Mutations in an antibody Fv directed at Arabidopsis CPL3

The antibody covered a surface of Arabidopsis thaliana RNA polymerase II C-terminal domain phosphatase-like 3 (CPL3) where helices rich in charged residues flank a stretch of aromatic and aliphatic side chains. All structures and binding effects described here were computed rather than measured, and they may be mistaken.

Target sequence: FASQKLSLVLDIDHTLLNSAKFNEVESRHEEILRKKEEQDREKPYRHLFRFLHMGMWTKLRPGIWNFLEKASKLYELHLYTMGNKLYATEMAKLLDPKGVLFNGRVISKGDDGDPLDGDERVPKSKDLEGVMGMESSVVIIDDSVRVWPQHKMNLIAVERYLYFPCSRRQFGLLGPSLLEL

Starting Fv: VH: EVQLVQSGAEVKKPGESLKISCKGSGYSFTQYILGWVRQMPGKGLDWIGIIYPGDSDTRYSPSFQGQVTMSVDKSITTAYLQWNSLKASDTAMYYCARDYNDKGDSTFDYWGQGTLVTVSS VL: DIQMTQSPSSLSASVGDRVTITCRASQSITKYLNWYQQKPEKAPKSLIYAASSLQSGVPSRFSGSGSGTDFTLTISSLQPEDFATYYCQQKDSMPLTFGQGTKLEIK

Folding the sequences together gives this model.
């Protein structure tokens, strides 16, 4: 083949960004977030967003804009989330406002199979189903090793990004979150 | 081109049921939230609710909770607004609208042409 | 629920006039405020979102400003096609709420 490009599969949650639902954010923290968001929207590269329709705050990992720019020159980028299609769509639009990075290469697993109310659990693992290209040419960036049981050799594990207090509690961590510092 | 085409005007009597439709085309139907808005004759706009076509999740205005039902059939990219028992006070124009989101800043960017519902004895 | 109050309820103006319409929220909505235009017997049209962001295809004579509780829609030089009813809408909290509308008429 005359030209081949490696695929880069990017996990969303705790890898590129951290999201928290409104009901998981204390009212005093909500006031801080509203002030920070107002200040942040005046910056050329925003990192803090409020999504009323999904009922959540989203904080992007520092350096994400520079990372995506550089990675897009070297890799064919894919987004991968265990979230539903709405969440995946909104995060893809947020990370790629001009539509030039992912070109529809967005995988969402939250809607797969039966649209159950949560009695039956979503798949506990991720795989490269739906990622086009040669499997040996795929690099994965994810904060969780356990969710890639069949592709550990492709995985670059990164430190979990935990901005919100509720996200630290979710992983049983003590001490202040990044929002609190 | 994005279009929302609504079903035609309805003339009904109190107590009758009704289901009106909104067909979306020119965009990925399940990637956008759809809203319903009421406008009573000579009055302003009232938000009824929103529905996510992907999983049929809904949020209703308290004024409309239990009064109407929003639903979708995503296989034909169509949303519905339904009454089990119409009242004369349901006489109004009903709009569907697509919810466009720009980094958390959202608006109803495309609207259907409206469905006039008239409920009279 | 967040109440949205528009002023004035109606106003008369001539082509070429500078027109301002105000919208007040009963509590802070930061910048989560939209403006819509509705012509008689037509569906509303999005003009401005996030207080000041101009919707695609909307003429630059329309502008929005404000934050918190007080917001303004401005038409810098009124055109014949601008005679309509204007609505503000908050998108800070559900339920979503509209102002009662401002009818802009030919003088």
């Amino acid at each position: 083949f005359a030209s081949q490009k490696l695929s880069l599969v990017l996990d969303i949650d705790h890898t590129l960004l951290n999201s928290a639902k409104f009901n998981e954010v204390e009212s005093r923290h909500e006031e801080i977030l509203r002030k920070k968001e107002e200040q942040d929207r005046e910056k050329p590269y925003r990192h803090l967003f409020r999504f009323l329709h999904m009922g959540m705050w989203t904080k992007l990992r520092p350096g994400i804009w520079n990372f995506l720019e550089k990675a897009s020159k070297l890799y064919e980028l894919h987004l991968y989330t265990m979230g539903n299609k709405l969440y995946a769509t909104e995060m893809a639009k947020l990370l790629d406002p001009k539509g030039v990075l992912f070109n529809g290469r967005v995988i969402s697993k939250g809607d797969d199979g039966d649209p159950l109310d949560g009695d039956e659990r979503v798949p506990k693992s991720k795989d490269l189903e739906g990622v086009m290209g040669m499997e040996s040419s795929v690099v994965i960036i994810d904060d969780s090793v356990r969710v890639w049981p069949q592709h550990k050799m492709n995985l670059i594990a990164v430190e979990r990004y935990l901005y919100f207090p509720c996200s630290r509690r979710q992983f049983g961590l003590l001490g202040p979150s990044l929002l609190e510092l | 081109e994005v279009q929302l085409v609504q079903s035609g005007a309805e003339v009904k009597k109190p107590g009758e049921s009704l289901k009106i439709s909104c067909k979306g085309s020119g965009y990925s139907f399940t990637q956008y939230i759809l809203g319903w808005v009421r406008q009573m004759p000579g009055k302003g706009l009232d938000w009824i609710g929103i529905i996510y076509p992907g999983d049929s999740d809904t949020r209703y205005s308290p004024s409309f909770q239990g009064q109407v039902t929003m639903s979708v059939d995503k296989s034909i990219t169509t949303a519905y607004l339904q009454w089990n028992s119409l009242k004369a006070s349901d006489t109004a124009m009903y709009y569907c609208a697509r919810d466009y989101n720009d980094k958390g800043d959202s608006t109803f960017d495309y609207w259907g042409q409206g469905t006039l519902v008239t409920v009279s004895s | 629920d967040i109440q949205m109050t528009q002023s004035p309820s109606s106003l008369s103006a001539s082509v070429g006039d500078r027109v301002t319409i105000t919208c007040r929220a009963s509590q802070s909505i930061t910048k989560y405020l939209n403006w819509y235009q509705q012509k008689p017997e037509k569906a509303p049209k999005s003009l401005i979102y996030a207080a000041s962001s101009l919707q695609s295809g909307v003429p630059s004579r329309f502008s929005g400003s404000g934050s918190g509780t007080d917001f303004t829609l401005t038409i810098s030089s009124l055109q014949p096609e601008d005679f309509a009813t204007y609505y503000c809408q908050q998108k800070d909290s559900m339920p979503l709420t509209f102002g009662q509308g401002t009818k802009l008429e030919i003088k």

Antibody residues are marked heavy or light and numbered sequentially along each chain. At the start, the heavy chain lay over target Phe49, Phe51, His53 and the helix from Leu86 to Leu94. The light chain met target Arg34, Glu37, Glu38, Arg50 and Leu52. Each candidate was compared with the baseline, the best design up to that point.

Heavy K103S, in CDR-H3, was predicted to bind far worse. The lysine had rested against target Phe49 and Leu94, and with serine the antibody could not be placed reliably. The methylene groups of lysine can cover hydrophobic surface that serine is probably too short to reach.

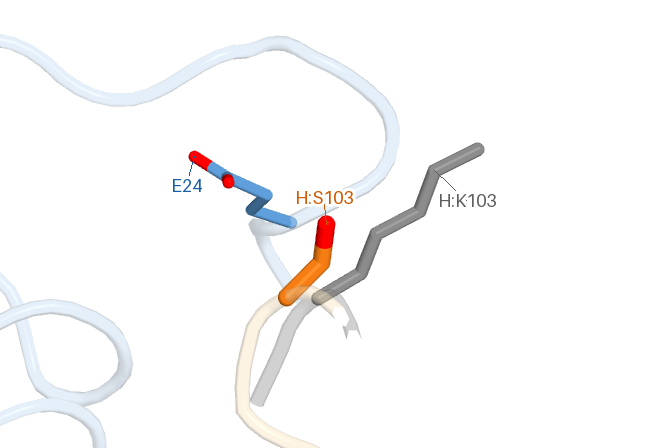
Heavy K103S is shown near target Glu24, with the old binder laid onto the new pose, the old side chain gray, the new one orange and target residues blue. Dashes in these pictures mark polar contacts in a single prediction; the text goes by what most predictions agree on, which may be fewer bonds.

Heavy D99N, in the same loop, came out far behind in the prediction. The aspartate had only grazed target His53, yet its amide counterpart gave no dependable binding mode. So slight a contact did not explain the loss, although the charge may have helped organize the loop.

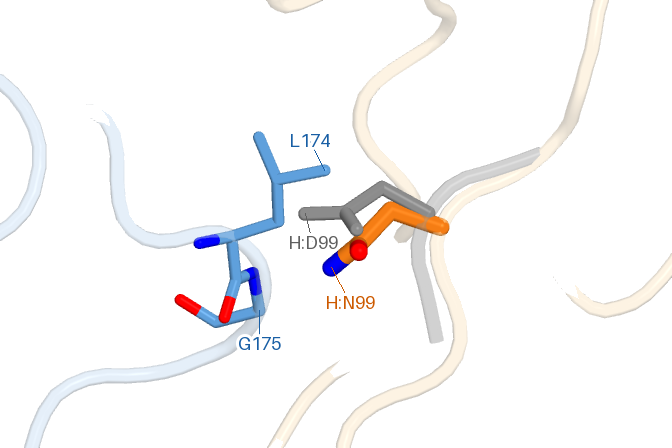
Heavy D99N is shown with target Leu174 and Gly175, with the old binder overlaid on the new pose.

Heavy D99I was far inferior by the score. A branched hydrocarbon replaced the carboxylate near target His53, and the pose again became uncertain. The results for both a polar and a nonpolar substitute suggested a need for the acid itself, and heavy Asp99 was retained.

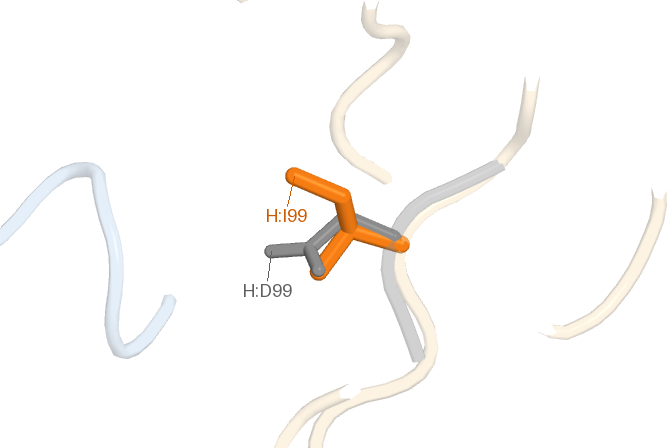
Heavy D99I is shown with the old binder overlaid on the new pose and no target residue close enough to draw.

Heavy K103D was computed to be strongly unfavorable. No convincing complex emerged once a short, negative side chain replaced the lysine that had lain on target Phe49 and Leu94. Like serine, aspartate lacks a long aliphatic stem, which may account for both outcomes. The starting design remained the baseline.

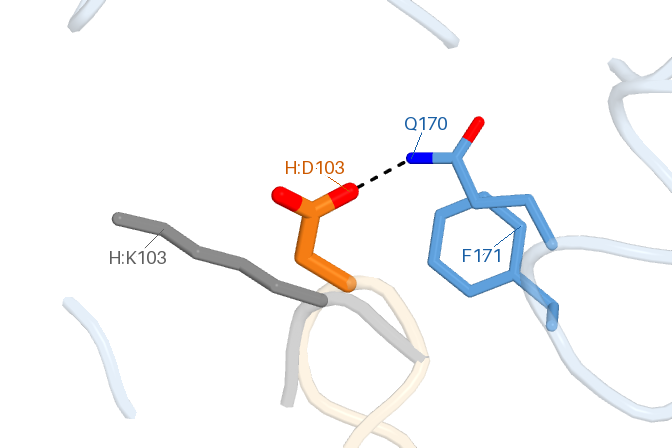
Heavy K103D is shown with target Gln170 and Phe171, with the old binder overlaid on the new pose.

Heavy I33W, in CDR-H1, was predicted to bind better and became the baseline. Isoleucine had touched target His53 and Leu86, whereas tryptophan lay against His53 alone. The surroundings of that histidine also changed: heavy Ile50 packed against it, heavy Asp99 hydrogen-bonded to it and heavy Arg59 bonded to its backbone, while heavy Asn101 lost contact with it. The broad indole ring may have suited the flat imidazole and helped seat it among these new partners.

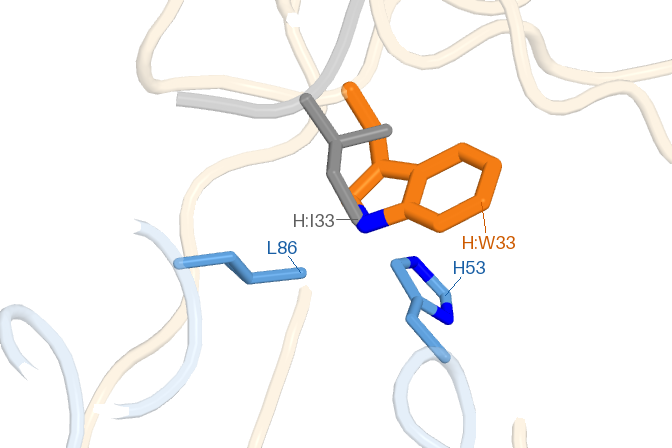
Heavy I33W is shown with target His53 and Leu86.

Heavy N101V, combined with light S93E in CDR-L3, came out far behind in the prediction. In the baseline, the asparagine had hydrogen-bonded to target Glu90 and the serine had only brushed target Leu52. The double mutant had no well-defined pose. Valine cannot form that hydrogen bond, and glutamate added a charge near a hydrophobic residue, so either mutation could have been responsible.

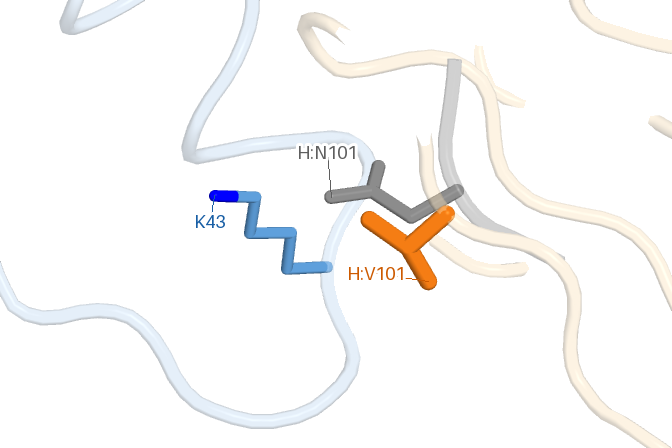
Heavy N101V is shown with target Lys43, with the old binder overlaid on the new pose.

Light T30Y, in CDR-L1, was about level with the baseline by the score and was not kept. Tyrosine leaned on target Arg34, as threonine had. The heavy chain gained packing against target Phe51, Leu86 and Lys93, but losses included the salt bridge from heavy Asp105 to target Arg46 and the hydrogen bond from light Ser67 to target Glu38. These shifts may have offset one another.

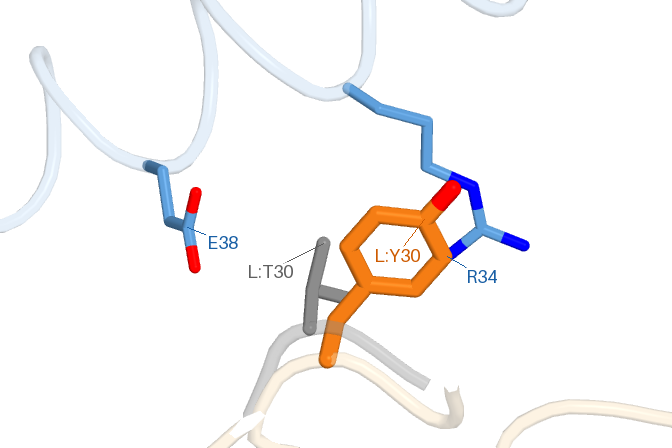
Light T30Y is shown with target Arg34 and Glu38.

Light T30S, combined with light K91Y in CDR-L3, was computed to be favorable, and both mutations were carried forward. Serine hydrogen-bonded to target Arg34 where threonine had simply packed. Light position 91 stayed at the margin of the interface, with lysine skimming target Leu52 and His53 and tyrosine skimming Arg50 and Leu52. Light Lys31 gained contact with target Glu38 and light Met94 with target His53, while the heavy chain lost its polar links to target Glu90 and Arg46. The benefit could have come from the new hydrogen bond or from tyrosine supporting the surrounding loops, since neither mutation was tested alone.

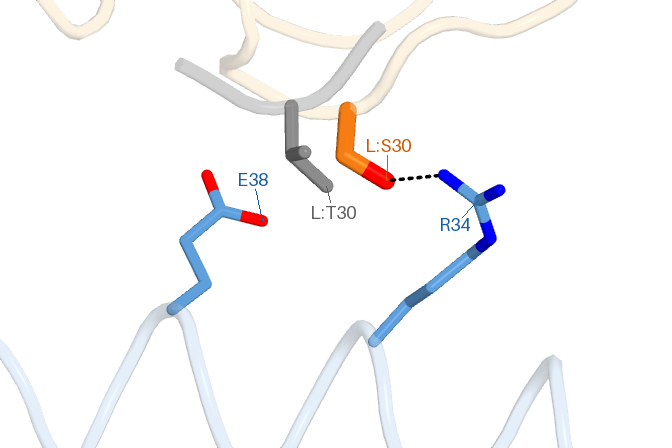
Light T30S is shown with target Arg34 and Glu38.

Heavy S106N, in CDR-H3, was predicted to bind about as well as the baseline and was set aside. Asparagine preserved the serine's hydrogen bond to target His53 and also packed against that residue. Heavy Asn101 regained its bond to target Glu90, but light Asp92 lost its salt bridge to target Arg50 and heavy Gln31 left target Thr89, apparently an even trade.

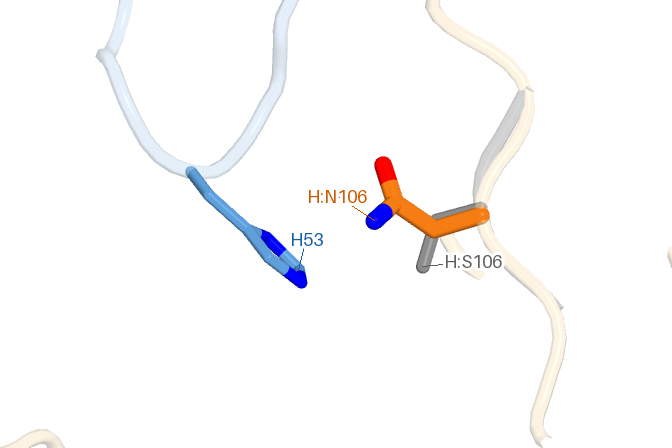
Heavy S106N is shown with target His53.

Heavy S106V was computed to be roughly neutral, leaving the baseline unchanged. Valine exchanged the hydrogen bond to target His53 for nonpolar contact. Heavy Asn101 again bonded to target Glu90, while light Ser67 released target Glu38. The serine hydroxyl therefore seemed replaceable.

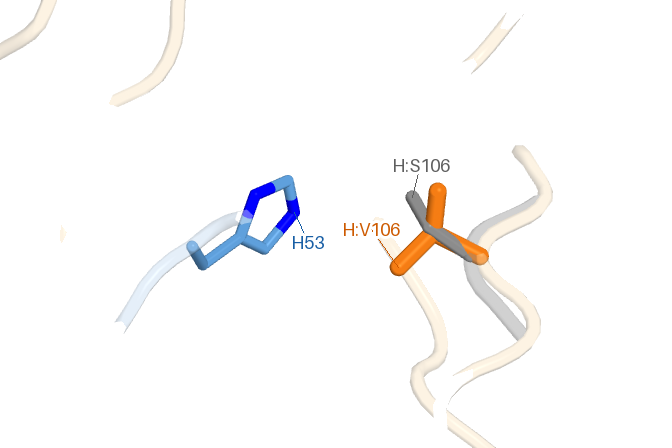
Heavy S106V is shown with target His53.

Heavy S106Y came out slightly ahead in the prediction and was adopted. Where serine had bonded only to target His53, tyrosine extended across Phe51, Leu52 and His53 and hydrogen-bonded to the histidine's backbone. Heavy Asn101 engaged target Phe51 and Glu90, although heavy Asp99 lost its packing against His53. The ring's reach, greater than that of asparagine or valine, plausibly supplied the small advantage.

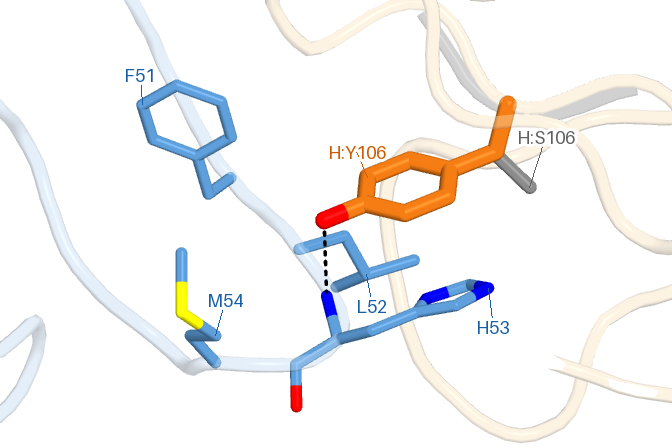
Heavy S106Y is shown with target Phe51, Leu52, His53 and Met54.

Heavy R59H in CDR-H2, together with light D92Y in CDR-L3, made little difference by the score, and neither was kept. Histidine maintained the arginine's hydrogen bond to the backbone of target His53. Tyrosine replaced the aspartate's salt bridges to target Arg34 and Arg50 with packing against both, and it hydrogen-bonded to target Glu30 and Arg34. Heavy Tyr106 and light Ser30 lost their hydrogen bonds to the target. Aromatic contact with the arginines may have compensated for the missing charge, though the paired mutations left this uncertain.

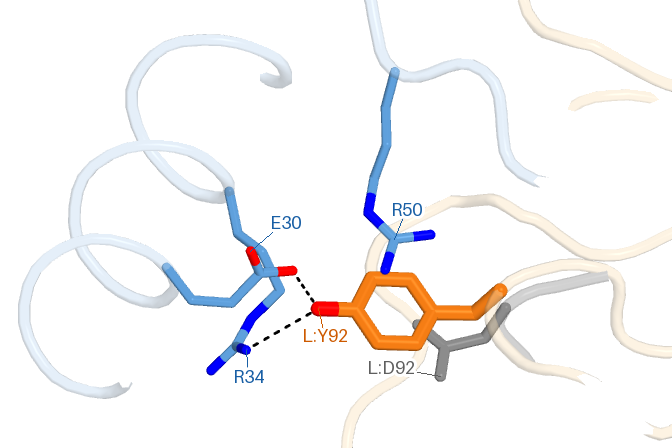
Light D92Y is shown with target Glu30, Arg34 and Arg50.

Heavy G104Y in CDR-H3, together with light Y32W in CDR-L1, was predicted to bind far worse. The glycine had sat just within reach of target Arg50 and Phe51, while light Tyr32 had hydrogen-bonded to target Glu37 and rested on Arg50. No trustworthy arrangement was found for the mutant. Crowding near Arg50, loss of the hydroxyl of light Tyr32 and loss of glycine's backbone freedom were all possible causes.

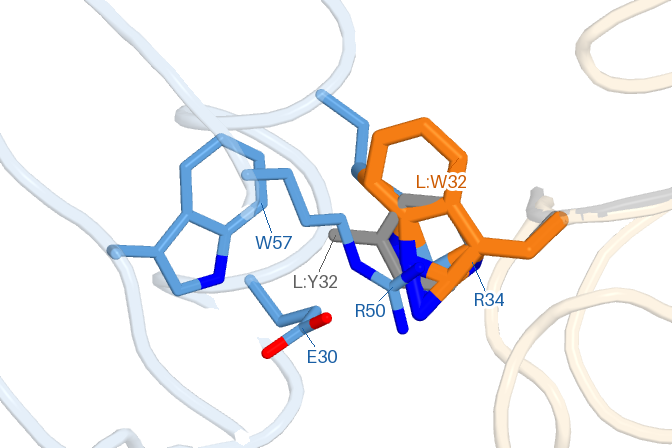
Light Y32W is shown with target Glu30, Arg34, Arg50 and Trp57, with the old binder overlaid on the new pose.

Light S30R was far inferior by the score. Serine had hydrogen-bonded to target Arg34, and with arginine the docking became unreliable. Bulky tyrosine had been tolerated here in an earlier baseline, so repulsion between positive charges seemed a likelier cause than size.

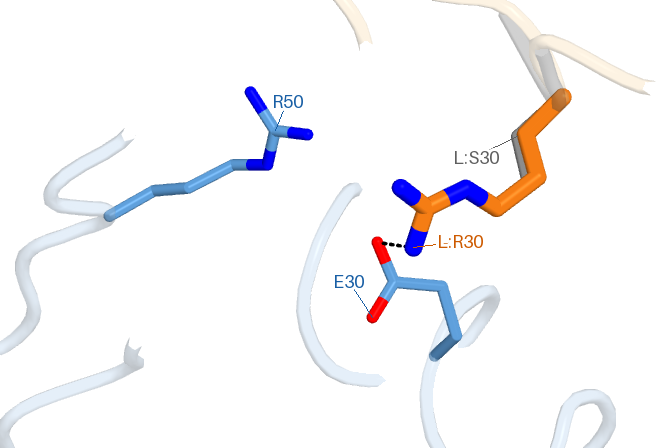
Light S30R is shown with target Glu30 and Arg50, with the old binder overlaid on the new pose.

The best design carried heavy I33W and S106Y with light T30S and K91Y, and it was predicted to bind far better than the starting Fv.

Final Fv: VH: EVQLVQSGAEVKKPGESLKISCKGSGYSFTQYWLGWVRQMPGKGLDWIGIIYPGDSDTRYSPSFQGQVTMSVDKSITTAYLQWNSLKASDTAMYYCARDYNDKGDYTFDYWGQGTLVTVSS VL: DIQMTQSPSSLSASVGDRVTITCRASQSISKYLNWYQQKPEKAPKSLIYAASSLQSGVPSRFSGSGSGTDFTLTISSLQPEDFATYYCQQYDSMPLTFGQGTKLEIK

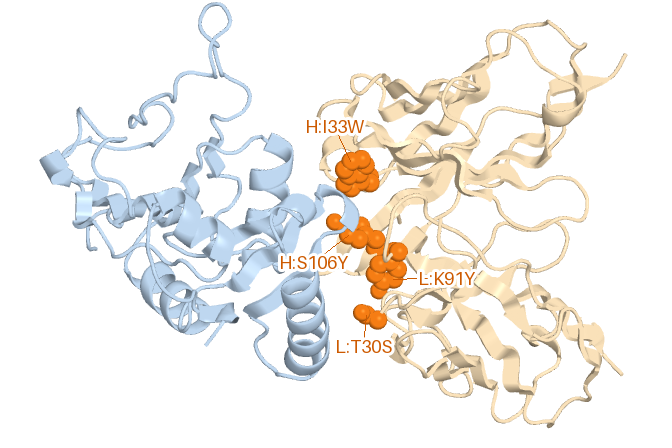
The whole final complex is shown with the target pale blue, the antibody pale orange and the side chains that differ from the start as orange spheres.

Overall, the predictions favored a binder that enclosed target His53 and its hydrophobic neighbors, with tryptophan at heavy 33, an acid at heavy 99, a hydrogen-bonding side chain at heavy 59 and, by a small margin, tyrosine at heavy 106. They also favored the long stem of heavy Lys103 over target Phe49 and Leu94. Polar partners served the charged flanks: light Ser30 and Asp92 met target Arg34, light Asp92 also met Arg50, light Tyr32 met Glu37, heavy Asp105 met Arg41 and heavy Asn101 met Glu90. The predictions argued against shortening heavy Lys103, neutralizing heavy Asp99 or placing a positive charge at light 30. They also disfavored heavy N101V with light S93E, and heavy G104Y with light Y32W, although these were judged only as pairs.